User: The target is OLC1v1004975C1, a protein from the plant Oldenlandia corymbosa var. corymbosa, or possibly one domain of it. The binder is a nanobody, numbered sequentially rather than by an antibody scheme.

Target: MDRLHNSSSKPPSESARQKRPIVYDTTDAINYMREVRDTYLDQREKYDEFIVLMRAYKDKRVDDLGVIAGLKKLFVGNRNLLLGFNKFLPQGYEITVDDEEEGNPNEKIRESELALGFVEKIKKRFESNNHVCNSFLHHLDAYKHGRMSFDEVYREVASLFKDHPDLLSEFTNIF

Starting nanobody: EVQLVESGGGLVQAGGSLRLSCVASGITLSNRNMAWYRQPPGNERDWVATILPTTTIYADSVKGRFTVSRDNAKNTLYLQMNSLEPEDTATYYCWDFNTKIWGQGTLVTVSS

Here is the predicted structure of the unmutated complex.
Amino acid sequence: MDRLHNSSSKPPSESARQKRPIVYDTTDAINYMREVRDTYLDQREKYDEFIVLMRAYKDKRVDDLGVIAGLKKLFVGNRNLLLGFNKFLPQGYEITVDDEEEGNPNEKIRESELALGFVEKIKKRFESNNHVCNSFLHHLDAYKHGRMSFDEVYREVASLFKDHPDLLSEFTNIF
Amino acid sequence: EVQLVESGGGLVQAGGSLRLSCVASGITLSNRNMAWYRQPPGNERDWVATILPTTTIYADSVKGRFTVSRDNAKNTLYLQMNSLEPEDTATYYCWDFNTKIWGQGTLVTVSS
Repeated sequence: MDRLHNSSSKPPSESARQKRPIVYDTTDAINYMREVRDTYLDQREKYDEFIVLMRAYKDKRVDDLGVIAGLKKLFVGNRNLLLGFNKFLPQGYEITVDDEEEGNPNEKIRESELALGFVEKIKKRFESNNHVCNSFLHHLDAYKHGRMSFDEVYREVASLFKDHPDLLSEFTNIF
Repeated sequence: EVQLVESGGGLVQAGGSLRLSCVASGITLSNRNMAWYRQPPGNERDWVATILPTTTIYADSVKGRFTVSRDNAKNTLYLQMNSLEPEDTATYYCWDFNTKIWGQGTLVTVSS
């Protein structure tokens, strides 16, 4: 996606009259734009605001921190869309989801304790095969930092626990 | 008592389609976390898909070919299988994450 990652002062194409020239798109960027459109089919003004924000970012009227703040406001309550944008940000920038957007601070602390308890269970259950625990922690870290979507990490965890449906159930309930 | 009953399995040619059903009793399927698993002959059970209230997640091997849906009025979970391959041959099971109950399974055989 060159228009989301392009910091050049020369745009690769003049698309001032068109919202989205398909010629410059990558598969990831196209899929993300479609996901946003589909999510807000019944709230078209939110999609229009997203397009305005993307144009402002491309035209450098909004910097990296500004686009992150704008997306957080626009996509309130949609963790997948917020975190999904991280793959388009330059190194050193990351969208994180606030505790208040996910619940109160005490509930967030309790959820972290449940997650840590589950990790310790995995370490003990697979003590003789560190690969399972290491793979799980790798996927969890990627999810926490927005490098993987929930769907992507779920598929990896489901494969990892294929012989342990009870562990997948616990993961599903915690995360 | 909680019971899951799979049906719709059978013999199908490669490239064909088949729709599996999982009828639940003793629980209401609406908004429950449910999954489809499969066990190929002589092999370990594999995860196929999980349906959550907000999304459905598929194993890479079936993504784009299989679709999970539920009919709350009939208390039934479906697995629509398209573009079937011989590697899809297995006994298919539905799974309820809360009660941890399996169905009895339904055999799907895909001939080349």

Where does it sit?

Reply: On a mostly helical surface. The binder's Trp47, Thr50 and Ile57 gather around the target's Tyr154, while Trp95, Phe97 and Trp102 cover the stretch from target Pro165 to Thr172. Framework residues Glu44 and Asp60 form salt bridges with target Lys162 and Arg155, respectively. The structures and binding effects here are all computed, so they are plausible estimates rather than measurements.

User: The starting design is our template, meaning the best so far. What does swapping alanine 59 to glutamine do?

Reply: Predicted affinity is essentially unchanged. Ala59, in CDR2, only grazes the target's Arg155, and the longer, polar glutamine finds no lasting partner. Small gains elsewhere make no overall difference, so the template stays.

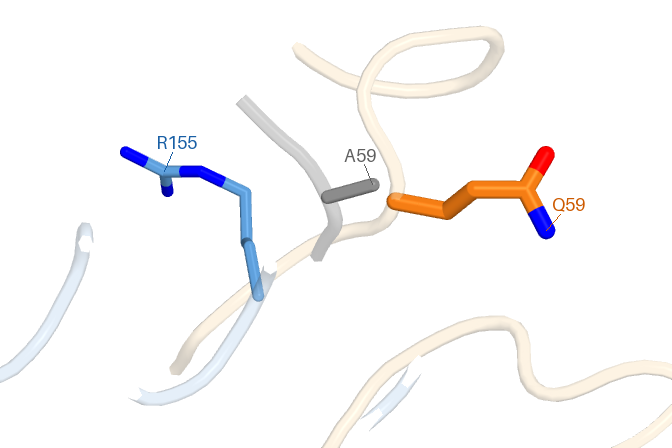
Alanine 59 to glutamine beside target Arg155, with the old side chain gray, the new one orange and target residues blue. Dashes in these pictures mark polar contacts in a single prediction; the discussion ignores those that don't recur across predictions.

User: What about isoleucine 57 to tyrosine with phenylalanine 97 to tryptophan?

Reply: The modelled interface deteriorates sharply, and the pair is dropped. Ile57 in CDR2 rests against target Phe150, Asp151 and Tyr154, and Phe97 in CDR3 against Leu168, Ser169 and Thr172. The variant has no reliable placement. Larger rings may crowd these patches, but either swap could be responsible.

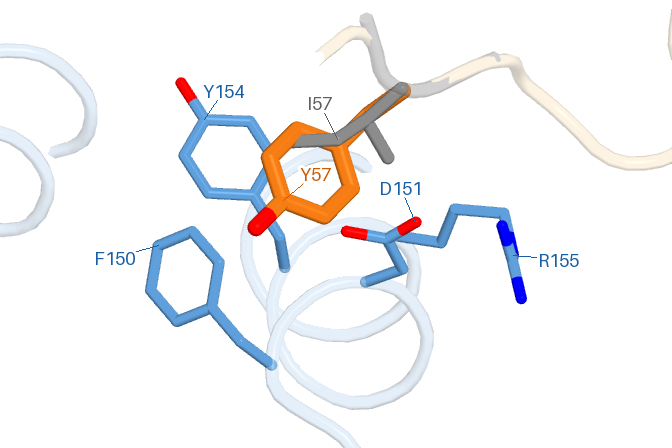
Isoleucine 57 to tyrosine, overlaid on the earlier pose, with target Phe150, Asp151, Tyr154 and Arg155.

User: And threonine 54 to glycine with threonine 99 to arginine?

Reply: This pair is predicted to boost binding. Neither threonine holds a steady contact, nor does Gly54 in CDR2, but Arg99 in CDR3 reaches the target's Asp38, packing against it and forming a salt bridge. The pose shifts, adding hydrogen bonds from the binder's Asn31 backbone to target Asn80 and from binder Asn98 to target Thr39. The charge pairing is an appealing explanation, though glycine's flexibility could also contribute. Both swaps enter the template.

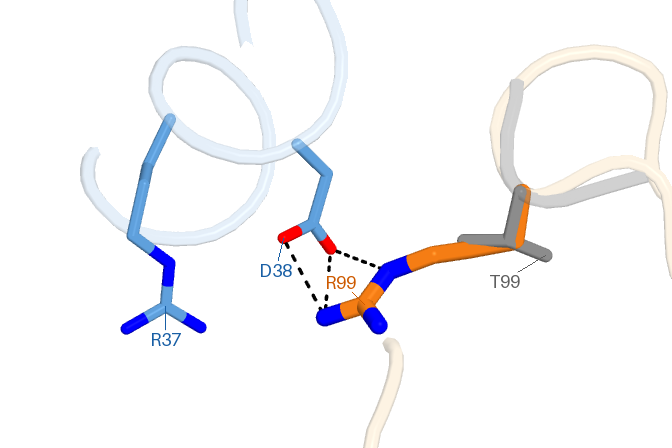
Threonine 99 to arginine near target Arg37 and Asp38, with the old binder overlaid on the new pose.

User: How does proline 53 to glycine fare?

Reply: Predicted affinity decreases steeply. Pro53 in CDR2 lies against the target's Asn80, and with glycine the nanobody cannot be placed with confidence. Proline offers both a small packing surface and a stiff backbone. Losing these right beside Gly54 may leave the loop too floppy, so proline stays.

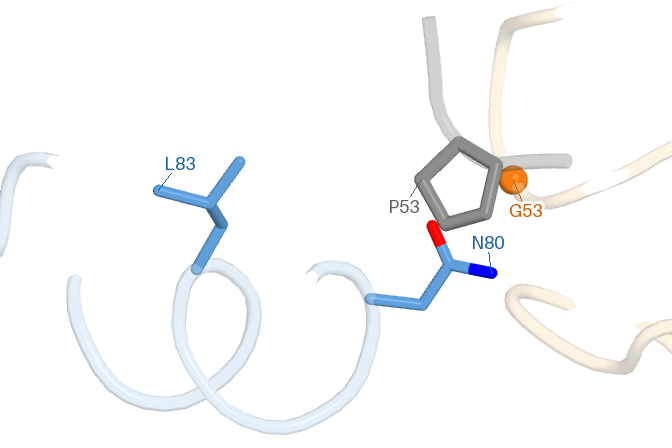
Proline 53 to glycine, with target Asn80 and Leu83.

User: What happens with threonine 55 to arginine?

Reply: The modelled interface improves. Thr55 in CDR2 only brushes the target's Asp151, whereas arginine forms a salt bridge with it and lies against Phe150. A long, positively charged side chain seems well suited to an acid next to an aromatic ring. Binder Arg99 loses its packing against target Asp38, but Arg55 joins the template.

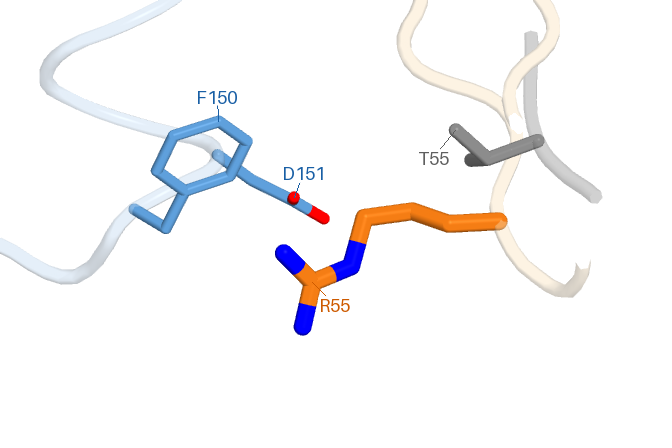
Threonine 55 to arginine, with target Phe150 and Asp151.

User: And leucine 29 to serine?

Reply: Predicted affinity holds about level. Leu29 in CDR1 has no stable contact, while the small serine settles against the target's Asn31 and Glu35. Elsewhere, binder Arg32 loses its salt bridge to that glutamate, and other packing is traded. Gains and losses appear to cancel, and the template keeps leucine.

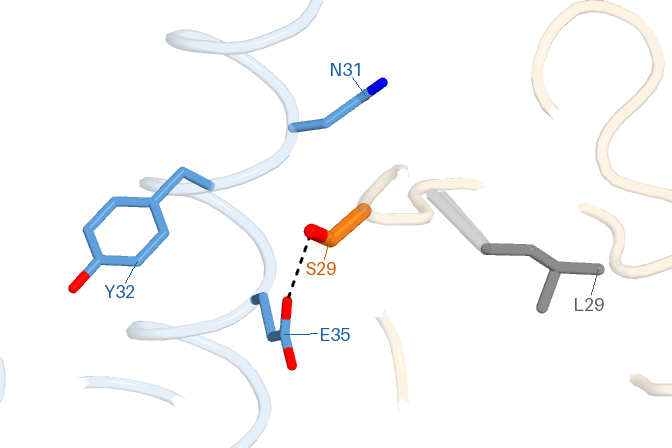
Leucine 29 to serine near target Asn31, Tyr32 and Glu35, with the old binder overlaid on the new pose.

User: What about the binder's asparagine 31 to isoleucine with asparagine 33 to tyrosine?

Reply: Together these CDR1 swaps are predicted to diminish binding. Position 31 moves from the target's Leu83 to its Tyr32 and Gly84. Tyr33 still touches target Asn80 and Thr172, but lacks the backbone hydrogen bond that Asn33 makes to Asn80. Binder Pro53 also loses target Leu83, and Arg55 loses Phe150. The added bulk may disturb neighboring CDR2, though the two swaps cannot be separated. Neither is kept.

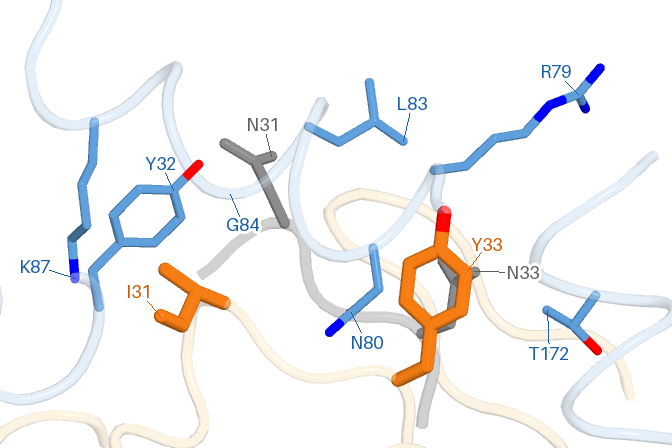
Asparagine 31 to isoleucine and asparagine 33 to tyrosine, with target Tyr32, Arg79, Asn80, Leu83, Gly84, Lys87 and Thr172.

User: How about arginine 32 to glutamine with arginine 55 to lysine?

Reply: The modelled interface is about as good as before. In CDR1, Arg32's salt bridge to target Glu35 gives way to glancing contacts with Glu35, Thr39 and Asn80. Lys55 retains the bridge to target Asp151 without packing against Phe150. This suggests that a positive charge may suffice at 55 and is dispensable at 32, although the swaps could offset each other. The template is unchanged.

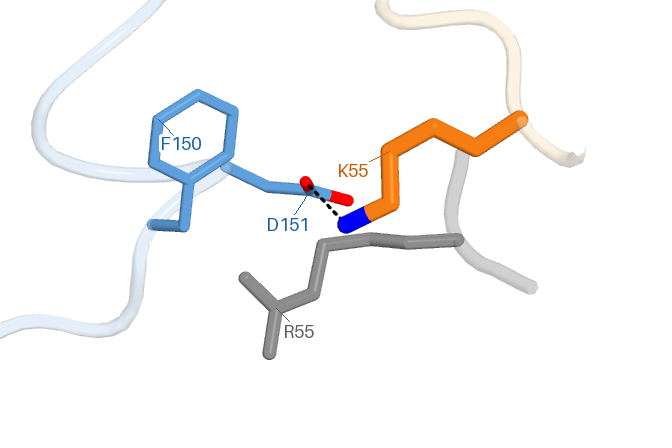
Arginine 55 to lysine, with target Phe150 and Asp151.

User: And leucine 52 to methionine?

Reply: There is no clear change in predicted affinity. Leu52 in CDR2 skims target Phe150 and Thr172, and the more flexible methionine packs against Tyr154 and Thr172. Either hydrophobic side chain seems acceptable, and the closer contact brings no evident benefit. Leucine remains.

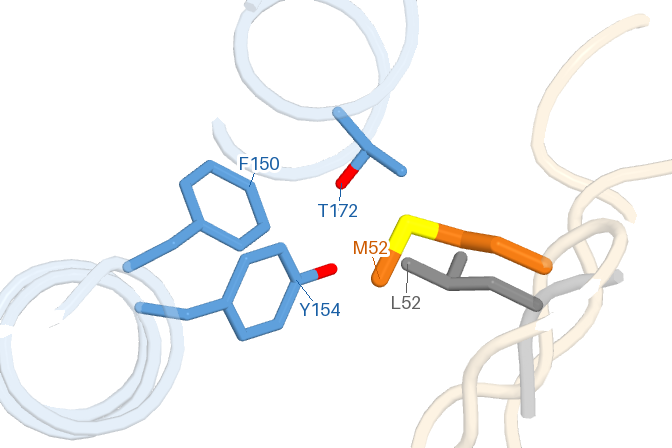
Leucine 52 to methionine, with target Phe150, Tyr154 and Thr172.

User: What does arginine 32 to isoleucine do?

Reply: Predicted affinity increases. The salt bridge to target Glu35 goes, but isoleucine nestles among the target's Tyr32, Glu35, Asn80 and Leu81, and binder Ser30 now hydrogen-bonds to Glu35. Some contacts lapse, including the backbone hydrogen bond from binder Phe97 to target Ser169. Since glutamine, in its paired round, brings no gain, the benefit probably comes from compact hydrophobic packing rather than just removing the charge. Ile32 goes into the template.

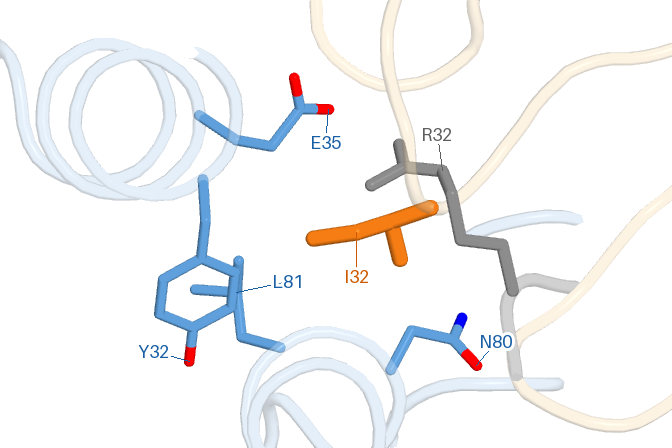
Arginine 32 to isoleucine, with target Tyr32, Glu35, Asn80 and Leu81.

User: And arginine 99 to asparagine?

Reply: The modelled interface deteriorates. In this template Arg99 bridges to both Glu35 and Asp38 of the target, while the shorter, neutral asparagine makes no steady contact. The pose shifts, and binder Ser30 and Ile32 lose their hold on Glu35 as well. This single swap supports the idea that reach and positive charge matter here, so arginine stays.

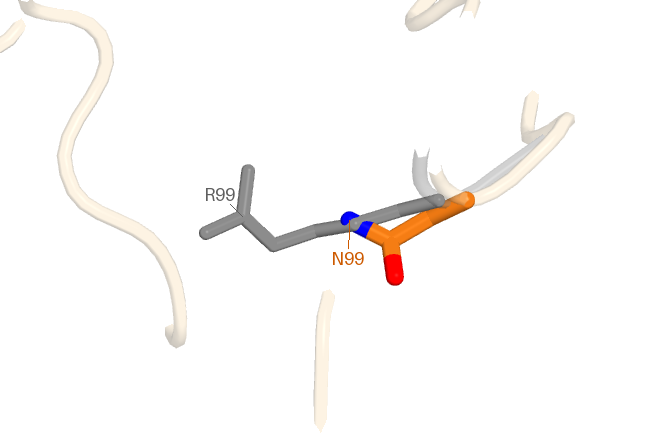
Arginine 99 to asparagine, with the old binder overlaid on the new pose and no target residue near enough to draw.

User: What about asparagine 33 to proline with threonine 50 to aspartate?

Reply: That combination is predicted to diminish binding greatly. Asn33 in CDR1 now hydrogen-bonds to target Ser169, and Thr50 in CDR2 both hydrogen-bonds to Tyr154 and packs against it. No trustworthy pose emerges for the variant. Proline may distort the backbone, or aspartate may bury a charge beside the aromatic ring. Both are discarded.

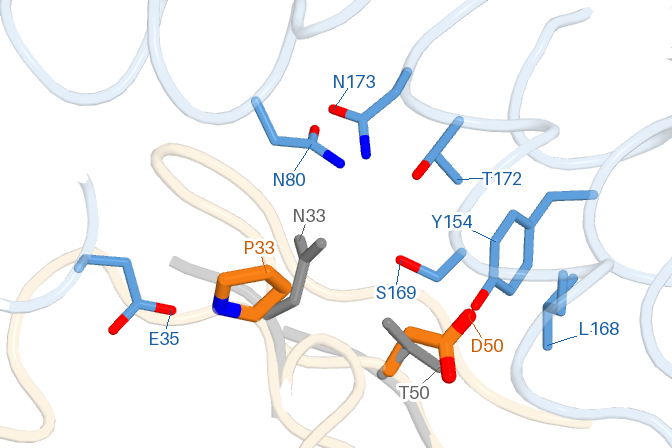
Threonine 50 to aspartate and asparagine 33 to proline, overlaid on the earlier pose, with target Glu35, Asn80, Tyr154, Leu168, Ser169, Thr172 and Asn173.

User: How do proline 53 to tyrosine and isoleucine 57 to asparagine fare together?

Reply: Predicted affinity decreases markedly. Pro53 fits against target Asn80, Leu83 and Gly84, while Ile57 spans Phe150, Asp151, Tyr154 and Arg155. The variant's position is too uncertain to read new contacts. Tyrosine may be too large for proline's spot, and polar asparagine may be a poor match for the aromatic patch. The template stands.

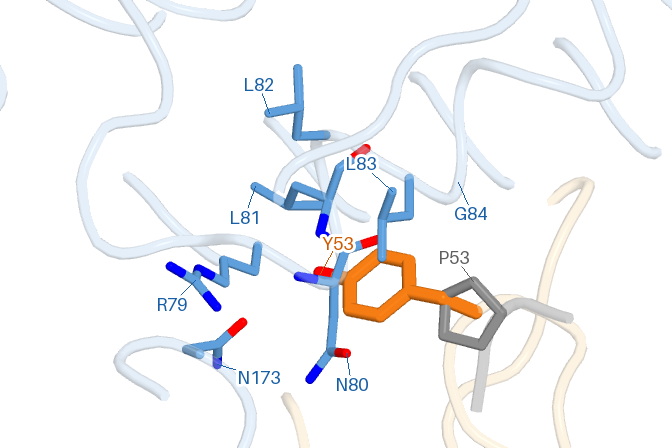
Proline 53 to tyrosine, overlaid on the earlier pose, with target Arg79, Asn80, Leu81, Leu82, Leu83, Gly84 and Asn173.

User: And leucine 29 to arginine with threonine 50 to proline?

Reply: The modelled interface deteriorates badly. Leu29 hardly reaches the target's Asn31, whereas Thr50 holds Tyr154, and the variant finds no dependable placement. Proline lacks threonine's hydroxyl and could disrupt the local backbone. That makes it the likelier cause, given that position 29 tolerates serine, but arginine is not cleared. Neither carries forward.

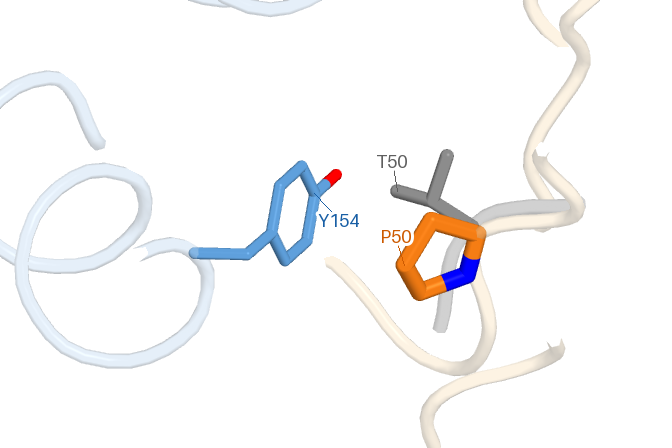
Threonine 50 to proline, with target Tyr154.

User: What about isoleucine 57 to alanine with asparagine 98 to threonine?

Reply: A large decrease in affinity is predicted. Ile57 covers the patch around target Phe150 and Tyr154, and Asn98 in CDR3 touches and hydrogen-bonds to Glu35. The variant yields no convincing pose. Alanine probably leaves a gap, and threonine may fall short of the glutamate, but their shares are unknown. The template keeps both original residues.

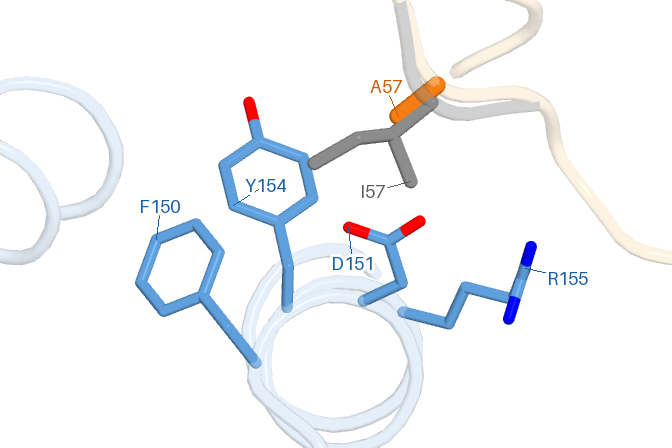
Isoleucine 57 to alanine, overlaid on the earlier pose, with target Phe150, Asp151, Tyr154 and Arg155.

User: Which design comes out best overall?

Reply: The one combining arginine 32 to isoleucine, threonine 54 to glycine, threonine 55 to arginine and threonine 99 to arginine. Its predicted affinity is far above that of the start, though confidence in the modelled interface is only moderate.

Final nanobody: EVQLVESGGGLVQAGGSLRLSCVASGITLSNINMAWYRQPPGNERDWVATILPGRTIYADSVKGRFTVSRDNAKNTLYLQMNSLEPEDTATYYCWDFNRKIWGQGTLVTVSS

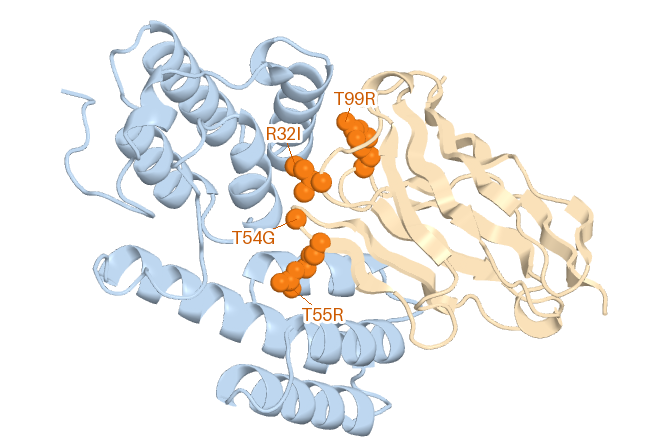
The whole final complex, with the target pale blue, the binder pale orange and side chains that differ from the start as orange spheres.

User: So what does this target want from a binder?

Reply: The predictions favor long, positive side chains facing its acids: arginine at binder position 99 for target Glu35 and Asp38, and arginine, or perhaps lysine, at 55 for Asp151. At 32 they favor a compact hydrophobic residue against target Tyr32 and Leu81, even at the cost of a salt bridge. At 53 they favor proline, against target Asn80, Leu83 and Gly84.

They also favor keeping the binder's Thr50 and Ile57 around target Tyr154, Asn33 and Phe97 by Ser169, and Asn98 by Glu35, although these are changed only in paired swaps. Binder Trp47, Trp95, Glu44 and Asp60 keep their contacts but are never varied. Serine at 29, methionine at 52 and glutamine at 59 are tolerated without predicted gain.

The predictions argue against glycine at 53 and a short, neutral residue at 99. Less certainly, they warn against bulkier rings at 33, 53, 57 or 97, a small or polar residue at 57, proline at 33 or 50, and an acid at 50.